# Fitting a nanobody to the chaperone NapD

The target is NapD, a chaperone from Pseudomonadota: MSRYNVCGVLVHARGEKAAGVAELLREMPGTEVHSVTDDGRLVVTVEDTEEQLAIDTISKLADVAGVISTSLVYHEFDDGESGENDESTGAVTAH

The starting binder is a 122-residue nanobody: QVQLQESGGGLVQAGGSLRLSCAASGNILNFFSTGWYRQAPGKEREFVAGINFDGRTKYADSVKGRFTISRDNAKNTVYLQMNSLKPEDTAVYYCAVSRYGDVDSADDAAYWGQGTQVTVSS

The two are predicted to dock like this:
Amino acid sequence: MSRYNVCGVLVHARGEKAAGVAELLREMPGTEVHSVTDDGRLVVTVEDTEEQLAIDTISKLADVAGVISTSLVYHEFDDGESGENDESTGAVTAH
Amino acid sequence: QVQLQESGGGLVQAGGSLRLSCAASGNILNFFSTGWYRQAPGKEREFVAGINFDGRTKYADSVKGRFTISRDNAKNTVYLQMNSLKPEDTAVYYCAVSRYGDVDSADDAAYWGQGTQVTVSS
Repeated sequence: MSRYNVCGVLVHARGEKAAGVAELLREMPGTEVHSVTDDGRLVVTVEDTEEQLAIDTISKLADVAGVISTSLVYHEFDDGESGENDESTGAVTAH
Repeated sequence: QVQLQESGGGLVQAGGSLRLSCAASGNILNFFSTGWYRQAPGKEREFVAGINFDGRTKYADSVKGRFTISRDNAKNTVYLQMNSLKPEDTAVYYCAVSRYGDVDSADDAAYWGQGTQVTVSS
């Protein structure tokens, strides 16, 4: 089965802790850090892996030391069998 | 691991109301779709109501106009307000969080709650 789940996540940390947060996030399954700003905003993607679903990884993001908040930037699904585009468009911010 | 806990079930007379709650561990309800399902003894589990990560809702025909799903992001909780209850609504109610965008597919559920009993007496 080729279904997958990819989430774009905005992680907010204190600016002085942002580099440390980025290192911790990079060690999490399916997680990539794409940018880190001086004011502590991190743009992150989380996807399913063989070992851990993205939903489980995302549920742990708030527990990472130095993280103040997390919010959804985008959410993409692909069931691998559909001929129709079912990609979700538009970022949703939950704050 | 994600944990889901339903509450608010109970015994109610026909025509009455109940509000079910589904509390999730972690900050996940804003990222994923949440659905309510129900199962009466000897019957298949059926979709009741769902709310997508972007707030869009869907209802089974049998509950439209009587049930309302909502989400409180600050409490990481999804609610099902059930009005005008009928004996046919008697079931164990489960919440589930979907891995994908569909709000009404039990096969897409990553996690299920343990269920809460709703009994509607005539």

Residues are numbered sequentially along each chain, with no antibody numbering scheme. All structures and outcomes below are computer predictions, and none has been measured.

The site on NapD includes a helix carrying I55, D56, I58 and S59, strand residues C7, V9 and T70 to L72, and loop residues such as R3, N5, H75 and F77. In the starting complex, the binder's CDR1 lies across the helix and strands, CDR2 meets target L72, H75 and F77, and CDR3 spans the helix and loops. Each design edits the best binder so far, called the baseline, and is compared with it.

## The outer reaches of CDR3 and CDR2

Provided D102Y is present, the binder's hold on the target is predicted to tighten. Binder D102, in CDR3, has no lasting contact with NapD, whereas the tyrosine rests against target F77. That phenylalanine is followed by the acidic D78 and D79, so an uncharged ring plausibly suits the neighbourhood better than a carboxylate. The gain comes even though binder Y100 leaves target R3 and binder D104 moves close to the like charge of target D79. D102Y enters the baseline.

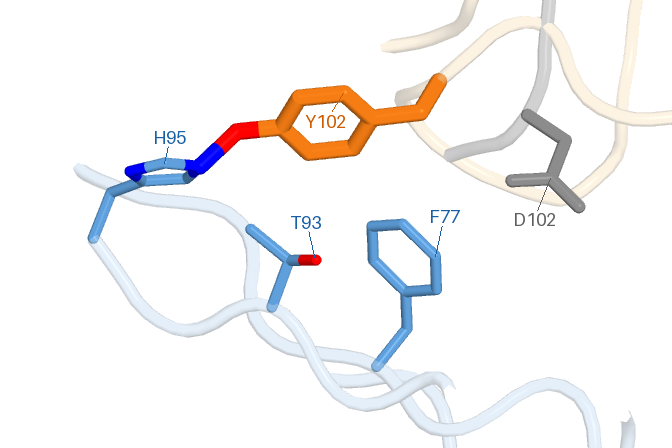
D102Y near target F77, T93 and H95, with the old binder laid onto the new pose, the old side chain gray, the new one orange and target residues blue. In every panel, a dashed line is a polar contact in that particular model; the text goes by what most predictions agree on, which may be fewer bonds.

With K58N, predicted binding stays about where it is. Neither lysine nor asparagine at this CDR2 position keeps any contact with the target, so the lost positive charge seems to matter little. Elsewhere, binder I28 comes away from target I58 at no evident cost. The baseline keeps K58.

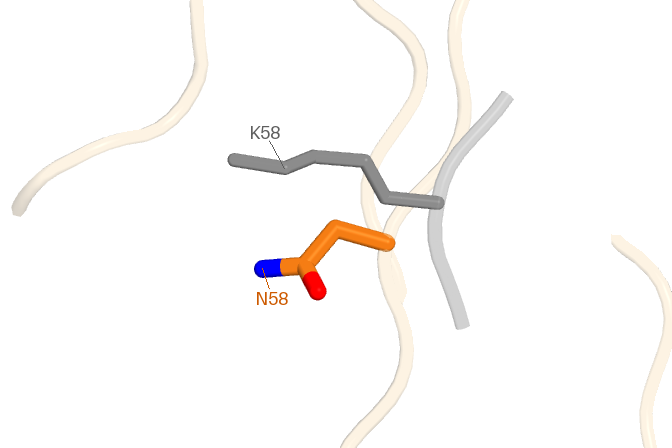
K58N, with no target residue close enough to be drawn.

## Around target I55, I58 and H75

Under the F32W/G101P variant, interaction with the target is expected to be strongly disfavoured. In the baseline, F32 of CDR1 nestles among target C7, I55, I58 and H75, while G101 of CDR3 only grazes H75 and F77. The variant has no reliable pose, so its contacts cannot be read. Tryptophan may be too large for the space, or proline may restrict the CDR3 backbone, but this design cannot separate the two. Neither edit is kept.

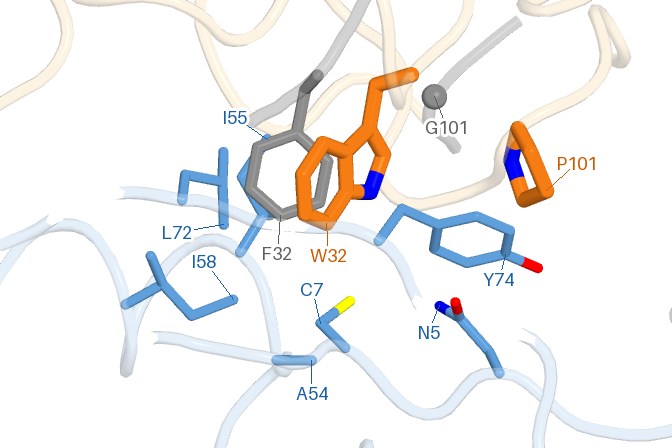
F32W/G101P, with target residues including C7, I55, I58 and L72.

Relative to the baseline, F31L makes the predicted interaction much weaker. Binder F31, in CDR1, lies against target V9, I58, T70, S71 and L72, and its backbone hydrogen-bonds to H75. With leucine there, the binder cannot be placed with confidence. Leucine is also hydrophobic, but it probably lacks the reach and flat face needed to bridge helix and strands. F31 stays.

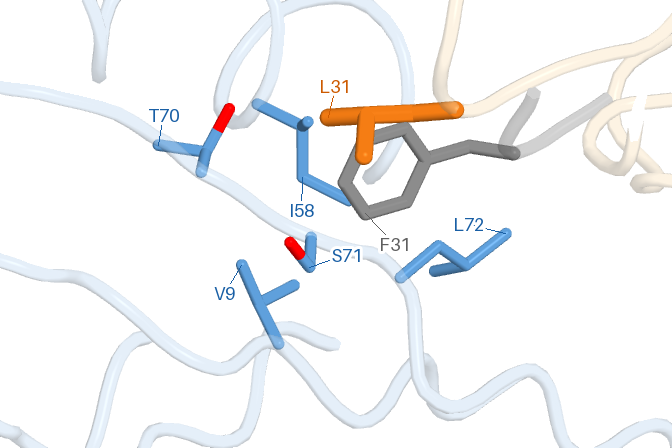
F31L among target V9, I58, T70, S71 and L72.

Once G101W is present, the modelled hold on the target loosens sharply. The glycine's light touch on target H75 and F77 gives way to a complex with no dependable pose. A position with little contact is not necessarily a position with spare room: this part of CDR3 may pass too close to the target for a large side chain, or need a backbone shape that glycine adopts most easily. The edit is dropped.

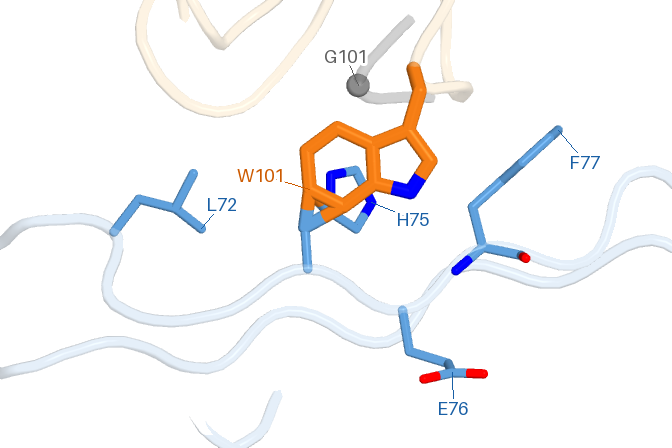
G101W beside target L72, H75, E76 and F77.

With A110G, predicted binding goes down. Binder A110, near the end of CDR3, sets its methyl group against target I55, and the glycine variant has no trustworthy pose. Removing the methyl presumably gives up a small, well-fitted hydrophobic contact and may also make the loop more flexible. The baseline retains alanine.

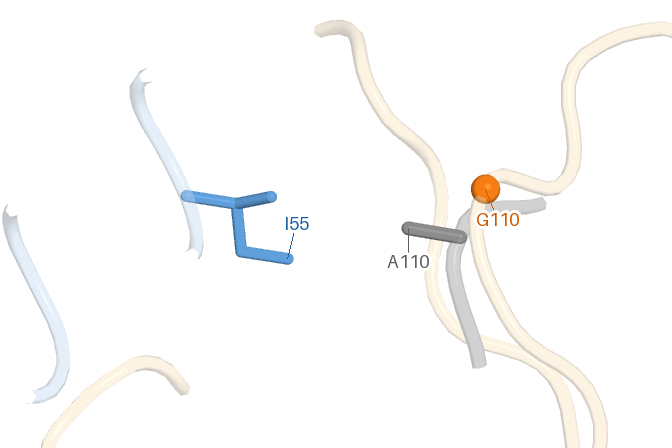
A110G next to target I55.

## The target's strands and N-terminal loop

Under the N30K/F53V variant, interaction with the target is predicted to be favoured. In CDR1, N30 only brushes target L72, whereas K30 hydrogen-bonds to the backbone of T70. In CDR2, F53 lies against target L72 and H75, and the smaller valine keeps L72 while exchanging H75 for V92. Lysine's reach may help it find the strand, and valine is a natural partner for aliphatic side chains, but neither edit can be credited alone. Both are carried forward.

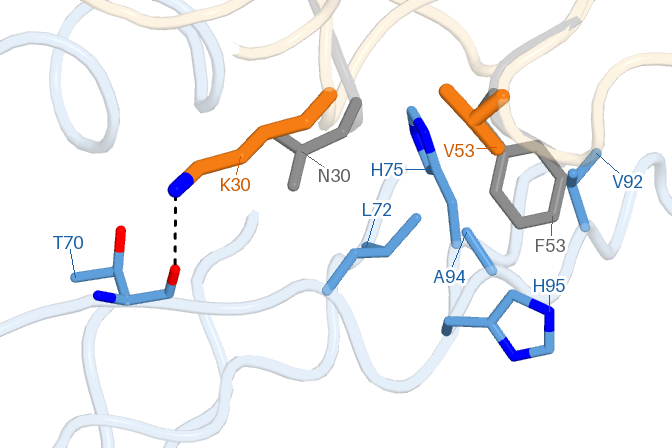
N30K/F53V, with target residues including T70, L72, H75 and V92.

Compared with this baseline, Y100F makes the modelled interaction weaker. Binder Y100, in CDR3, sits against target N5, F77 and D79, and phenylalanine keeps these partners while adding R3. However, the backbones of binder F31 and G101 both lose their hydrogen bonds to target H75. The tyrosine hydroxyl may help seat the loop in these polar surroundings, although it has no hydrogen bond of its own to the target at this stage. Y100 remains.

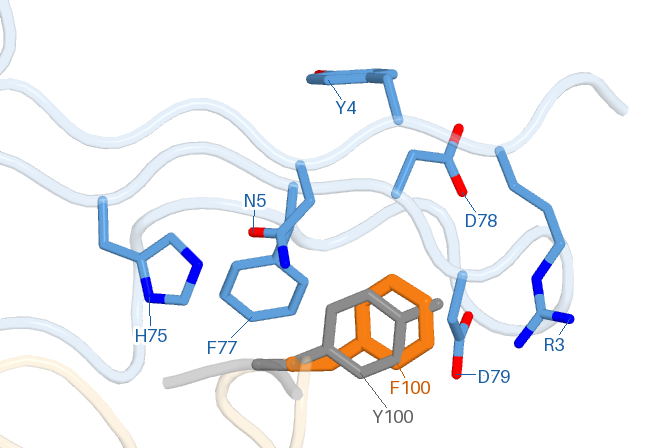
Y100F, with target residues including R3, N5, H75, F77 and D79.

Provided R99W is present, the binder's hold is expected to loosen greatly. Binder R99, in CDR3, hydrogen-bonds to target N5 through its backbone, and the variant yields no credible pose. Tryptophan could make the same backbone bond in principle, so the trouble more likely lies in replacing a flexible, charged side chain with a broad, rigid one. The edit is set aside.

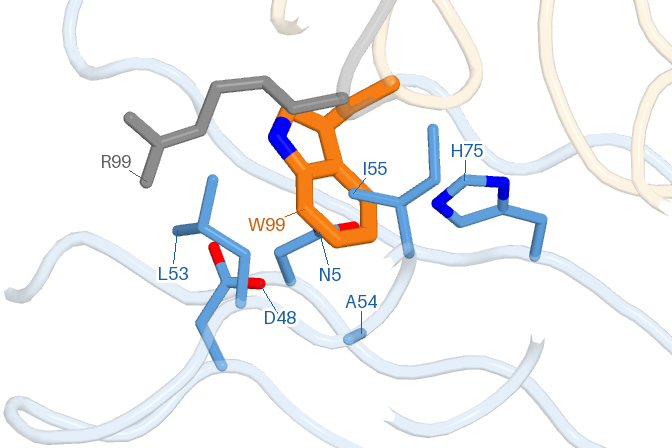
R99W near target N5, D48, L53 and I55, with the variant laid onto the earlier design's pose.

With F32L, predicted binding falls steeply. The ring of binder F32 contacts target C7, I55, I58 and H75, and the leucine variant has no well-defined placement. As at neighbouring F31, hydrophobicity alone appears insufficient, and the size and shape of the ring probably matter. The baseline keeps F32.

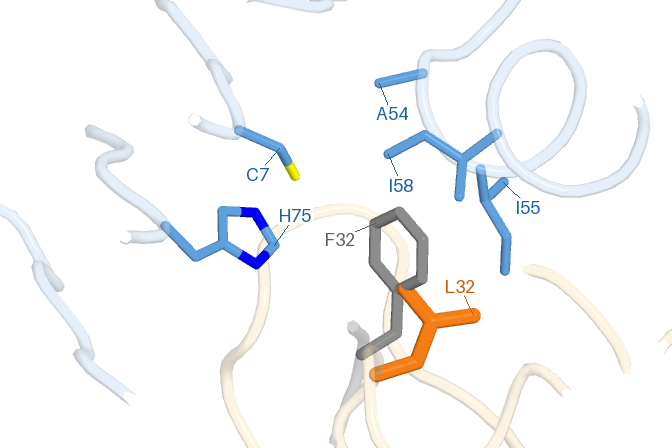
F32L among target C7, A54, I55, I58 and H75, with the variant laid onto the earlier design's pose.

## Beside the loop bearing F77, D78 and D79

Under the D104S variant, the computed interaction with the target is favoured. Neither side chain at this CDR3 position holds a steady contact, so any benefit is likely indirect. Serine removes a negative charge near an acidic stretch of NapD, and binder D108 no longer sits close to target D79. Packing also changes, with binder F31 replacing F32 against target C7 and binder Y100 leaving D79. Reduced repulsion is a reasonable reading, and D104S joins the baseline.

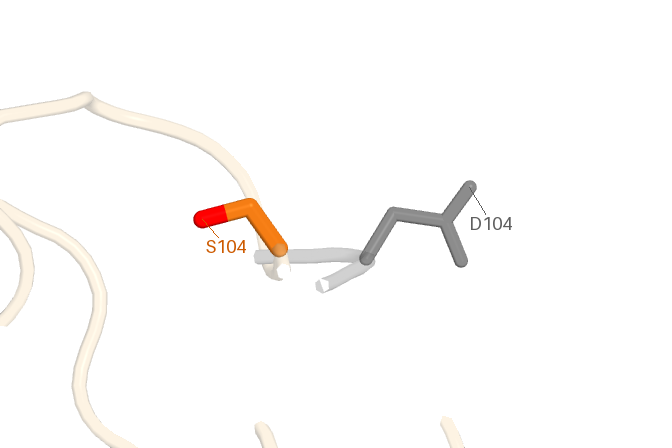
D104S, with no target residue near enough to be drawn.

Relative to the baseline, D54A makes the predicted interaction much stronger. Binder D54, in CDR2, merely skims target A91, whereas alanine settles against F77. Binder N52 also comes to lie on F77 and binder I28 meets target I58, although the backbone bond from binder G101 to target H75 is lost. A carboxylate is costly to bury against a phenyl ring, especially beside other acids, so its removal plausibly lets CDR2 close around F77. D54A is kept.

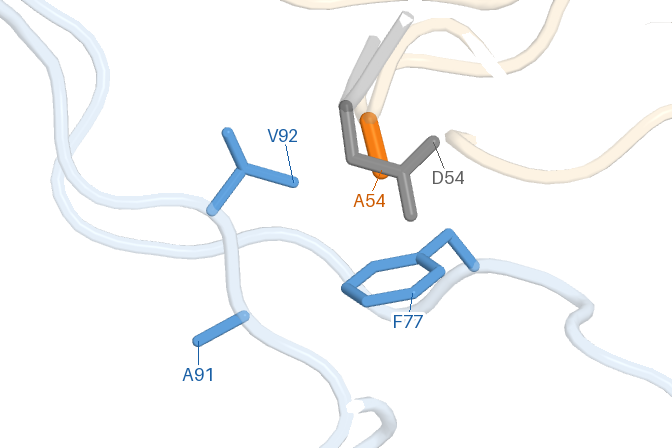
D54A near target F77, A91 and V92.

## CDR3 between the helix and the loops

When A110Y is present, the modelled hold on the target loosens greatly. Alanine touches only target I55, while tyrosine also lies against D48 and L53 and hydrogen-bonds to N5 and D48. The whole pose shifts, however. Binder V2 reaches target I55 and D56, but binder N52 and V53 leave F77, and F31 loses its backbone bond to H75. The large ring seems to win local contacts by displacing the rest of the interface. Together with A110G, this suggests that alanine is close to the size the space allows, and it stays.

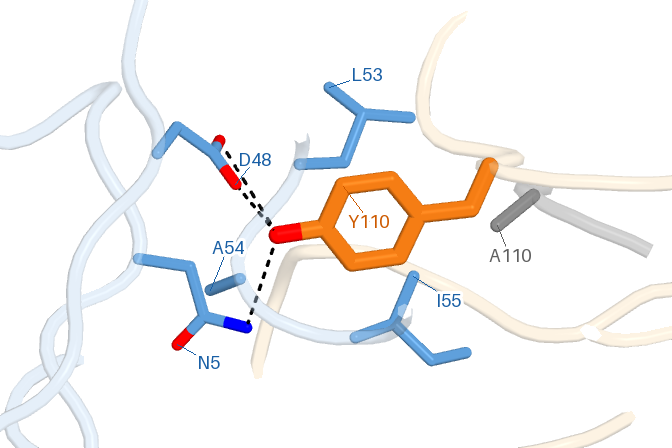
A110Y among target N5, D48, L53, A54 and I55.

With Y100Q, predicted binding drops a long way. In the current baseline, binder Y100 rests on target R3 and N5 and hydrogen-bonds to the R3 backbone. Glutamine makes only glancing contact with N5. Binder Y102 also loses its hydrogen bond to R3, and binder N52 comes off target F77. Since phenylalanine falls short here too, the position appears to benefit from both the ring and its polar tip. The edit is not kept.

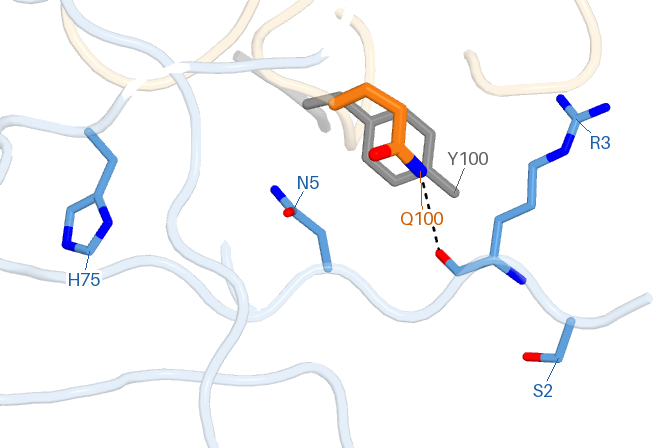
Y100Q near target S2, R3, N5 and H75.

Under the V103K variant, interaction with the target is expected to be disfavoured. Binder V103 hydrogen-bonds through its backbone to target D78, whereas lysine lies along F77 and D79 and forms a salt bridge with D79. The charges match, but the pose moves. Binder Y100 gains target F77, and G101 and Y102 gain H75, while binder N52 and V53 lose F77 and F31 loses C7. The new contacts apparently do not repay those losses, so V103 remains.

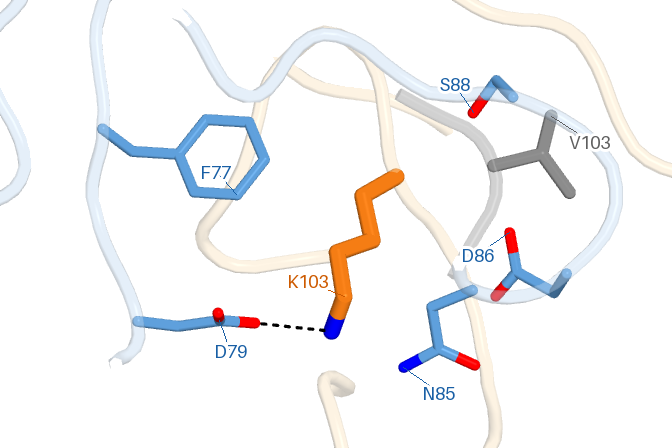
V103K with target residues including F77 and D79, the old binder being laid onto the new pose.

## Along the target from T70 to D78

Relative to the baseline, F31Y makes the predicted interaction weaker. Tyrosine preserves most of the phenylalanine's packing, on target C7, V9, I58, S71 and L72, along with the backbone bond to H75. It adds hydrogen bonds to T70 and the S71 backbone, and binder Y102 gains contact with target D79. These contacts do not explain the decline. One possibility is that burying a hydroxyl in this largely nonpolar spot costs more than its bonds return. Phenylalanine stays.

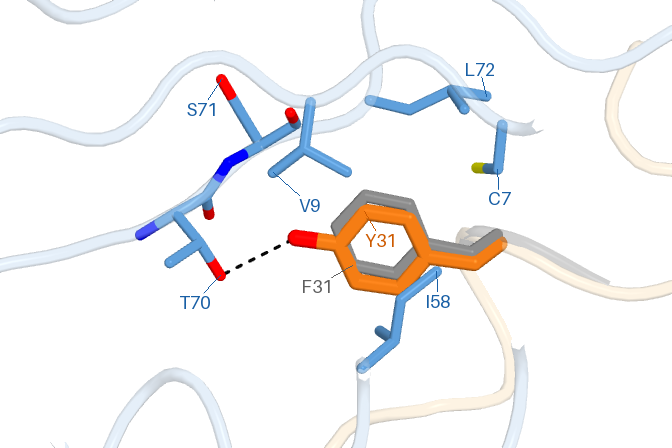
F31Y among target C7, V9, I58, T70, S71 and L72.

Provided G101Y is present, the binder's hold is predicted to loosen sharply. Binder G101 lightly touches target H75, E76 and F77, and with tyrosine no reliable pose emerges. The result echoes G101W and again points to limited room or a backbone that needs glycine. The edit is discarded.

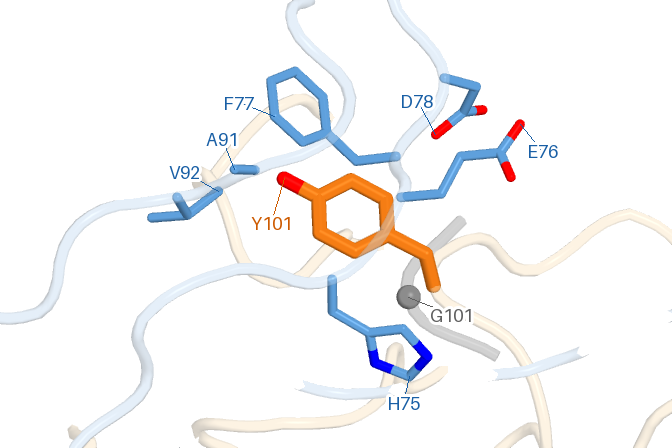
G101Y near target H75, E76, F77 and D78, with the variant laid onto the earlier design's pose.

With N52W, computed binding goes down by a wide margin. Binder N52, in CDR2, lies against target F77 and hydrogen-bonds to both the side chain and backbone of D78. Tryptophan gives up all of this and rests on E76 instead. Binder V53 and A54 also lose F77, and a salt bridge between binder D108 and target R3 does not compensate. The bulky ring probably disrupts a close fit that the small amide permits. N52 is retained.

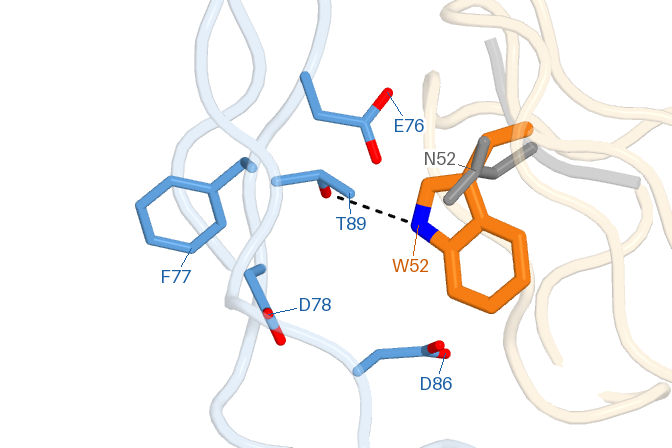
N52W, with target residues including E76, F77 and D78.

## The resulting complex

The best design carries N30K/F53V/D54A/D102Y/D104S. It has a confidently modelled interface and is predicted to bind far better than the starting nanobody.

Its sequence is: QVQLQESGGGLVQAGGSLRLSCAASGNILKFFSTGWYRQAPGKEREFVAGINVAGRTKYADSVKGRFTISRDNAKNTVYLQMNSLKPEDTAVYYCAVSRYGYVSSADDAAYWGQGTQVTVSS

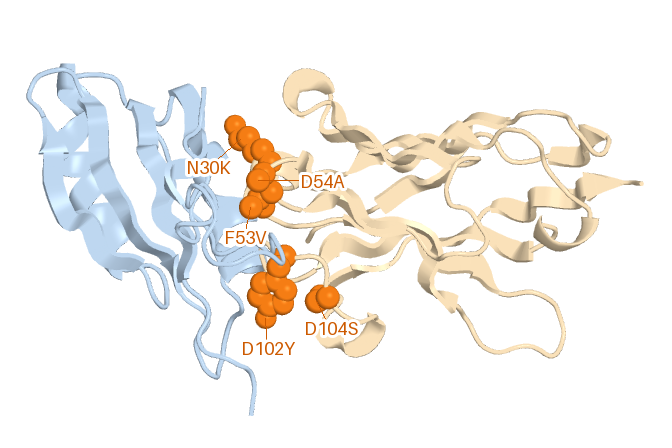
The whole final complex, with the target pale blue, the binder pale orange and the side chains that differ from the start shown as orange spheres.

## What NapD asks of a binder

The predictions favour a nonpolar centre built on binder F31 and F32, which together cover target C7, V9, I55, I58, L72 and H75. Leucine serves poorly at either position, and tyrosine is a step down at 31. Binder I28, V97, A110 and Y111 surround target I55, with alanine preferred to glycine or tyrosine at 110. At the strand, K30 bonds to the backbone of target T70 and V53 meets L72, though these two edits are supported only as a pair.

Around target F77, the models favour a compact CDR2, with an amide at 52 to bond to D78 and small hydrophobic side chains at 53 and 54, joined by a tyrosine at 102 in CDR3. Binder R99 and Y100 engage target N5 and R3, and Y100 does better than a plain ring or a polar chain. V103 supplies a backbone bond to target D78, and glycine is the preferred residue among those tried at 101.

The predictions argue against aspartate at binder positions 54, 102 and 104, near the target's acidic loop, and against large rings at 52, 99, 101 and 110. They also disfavour an added salt bridge or hydrogen bond when it comes at the price of moving CDR2 off target F77.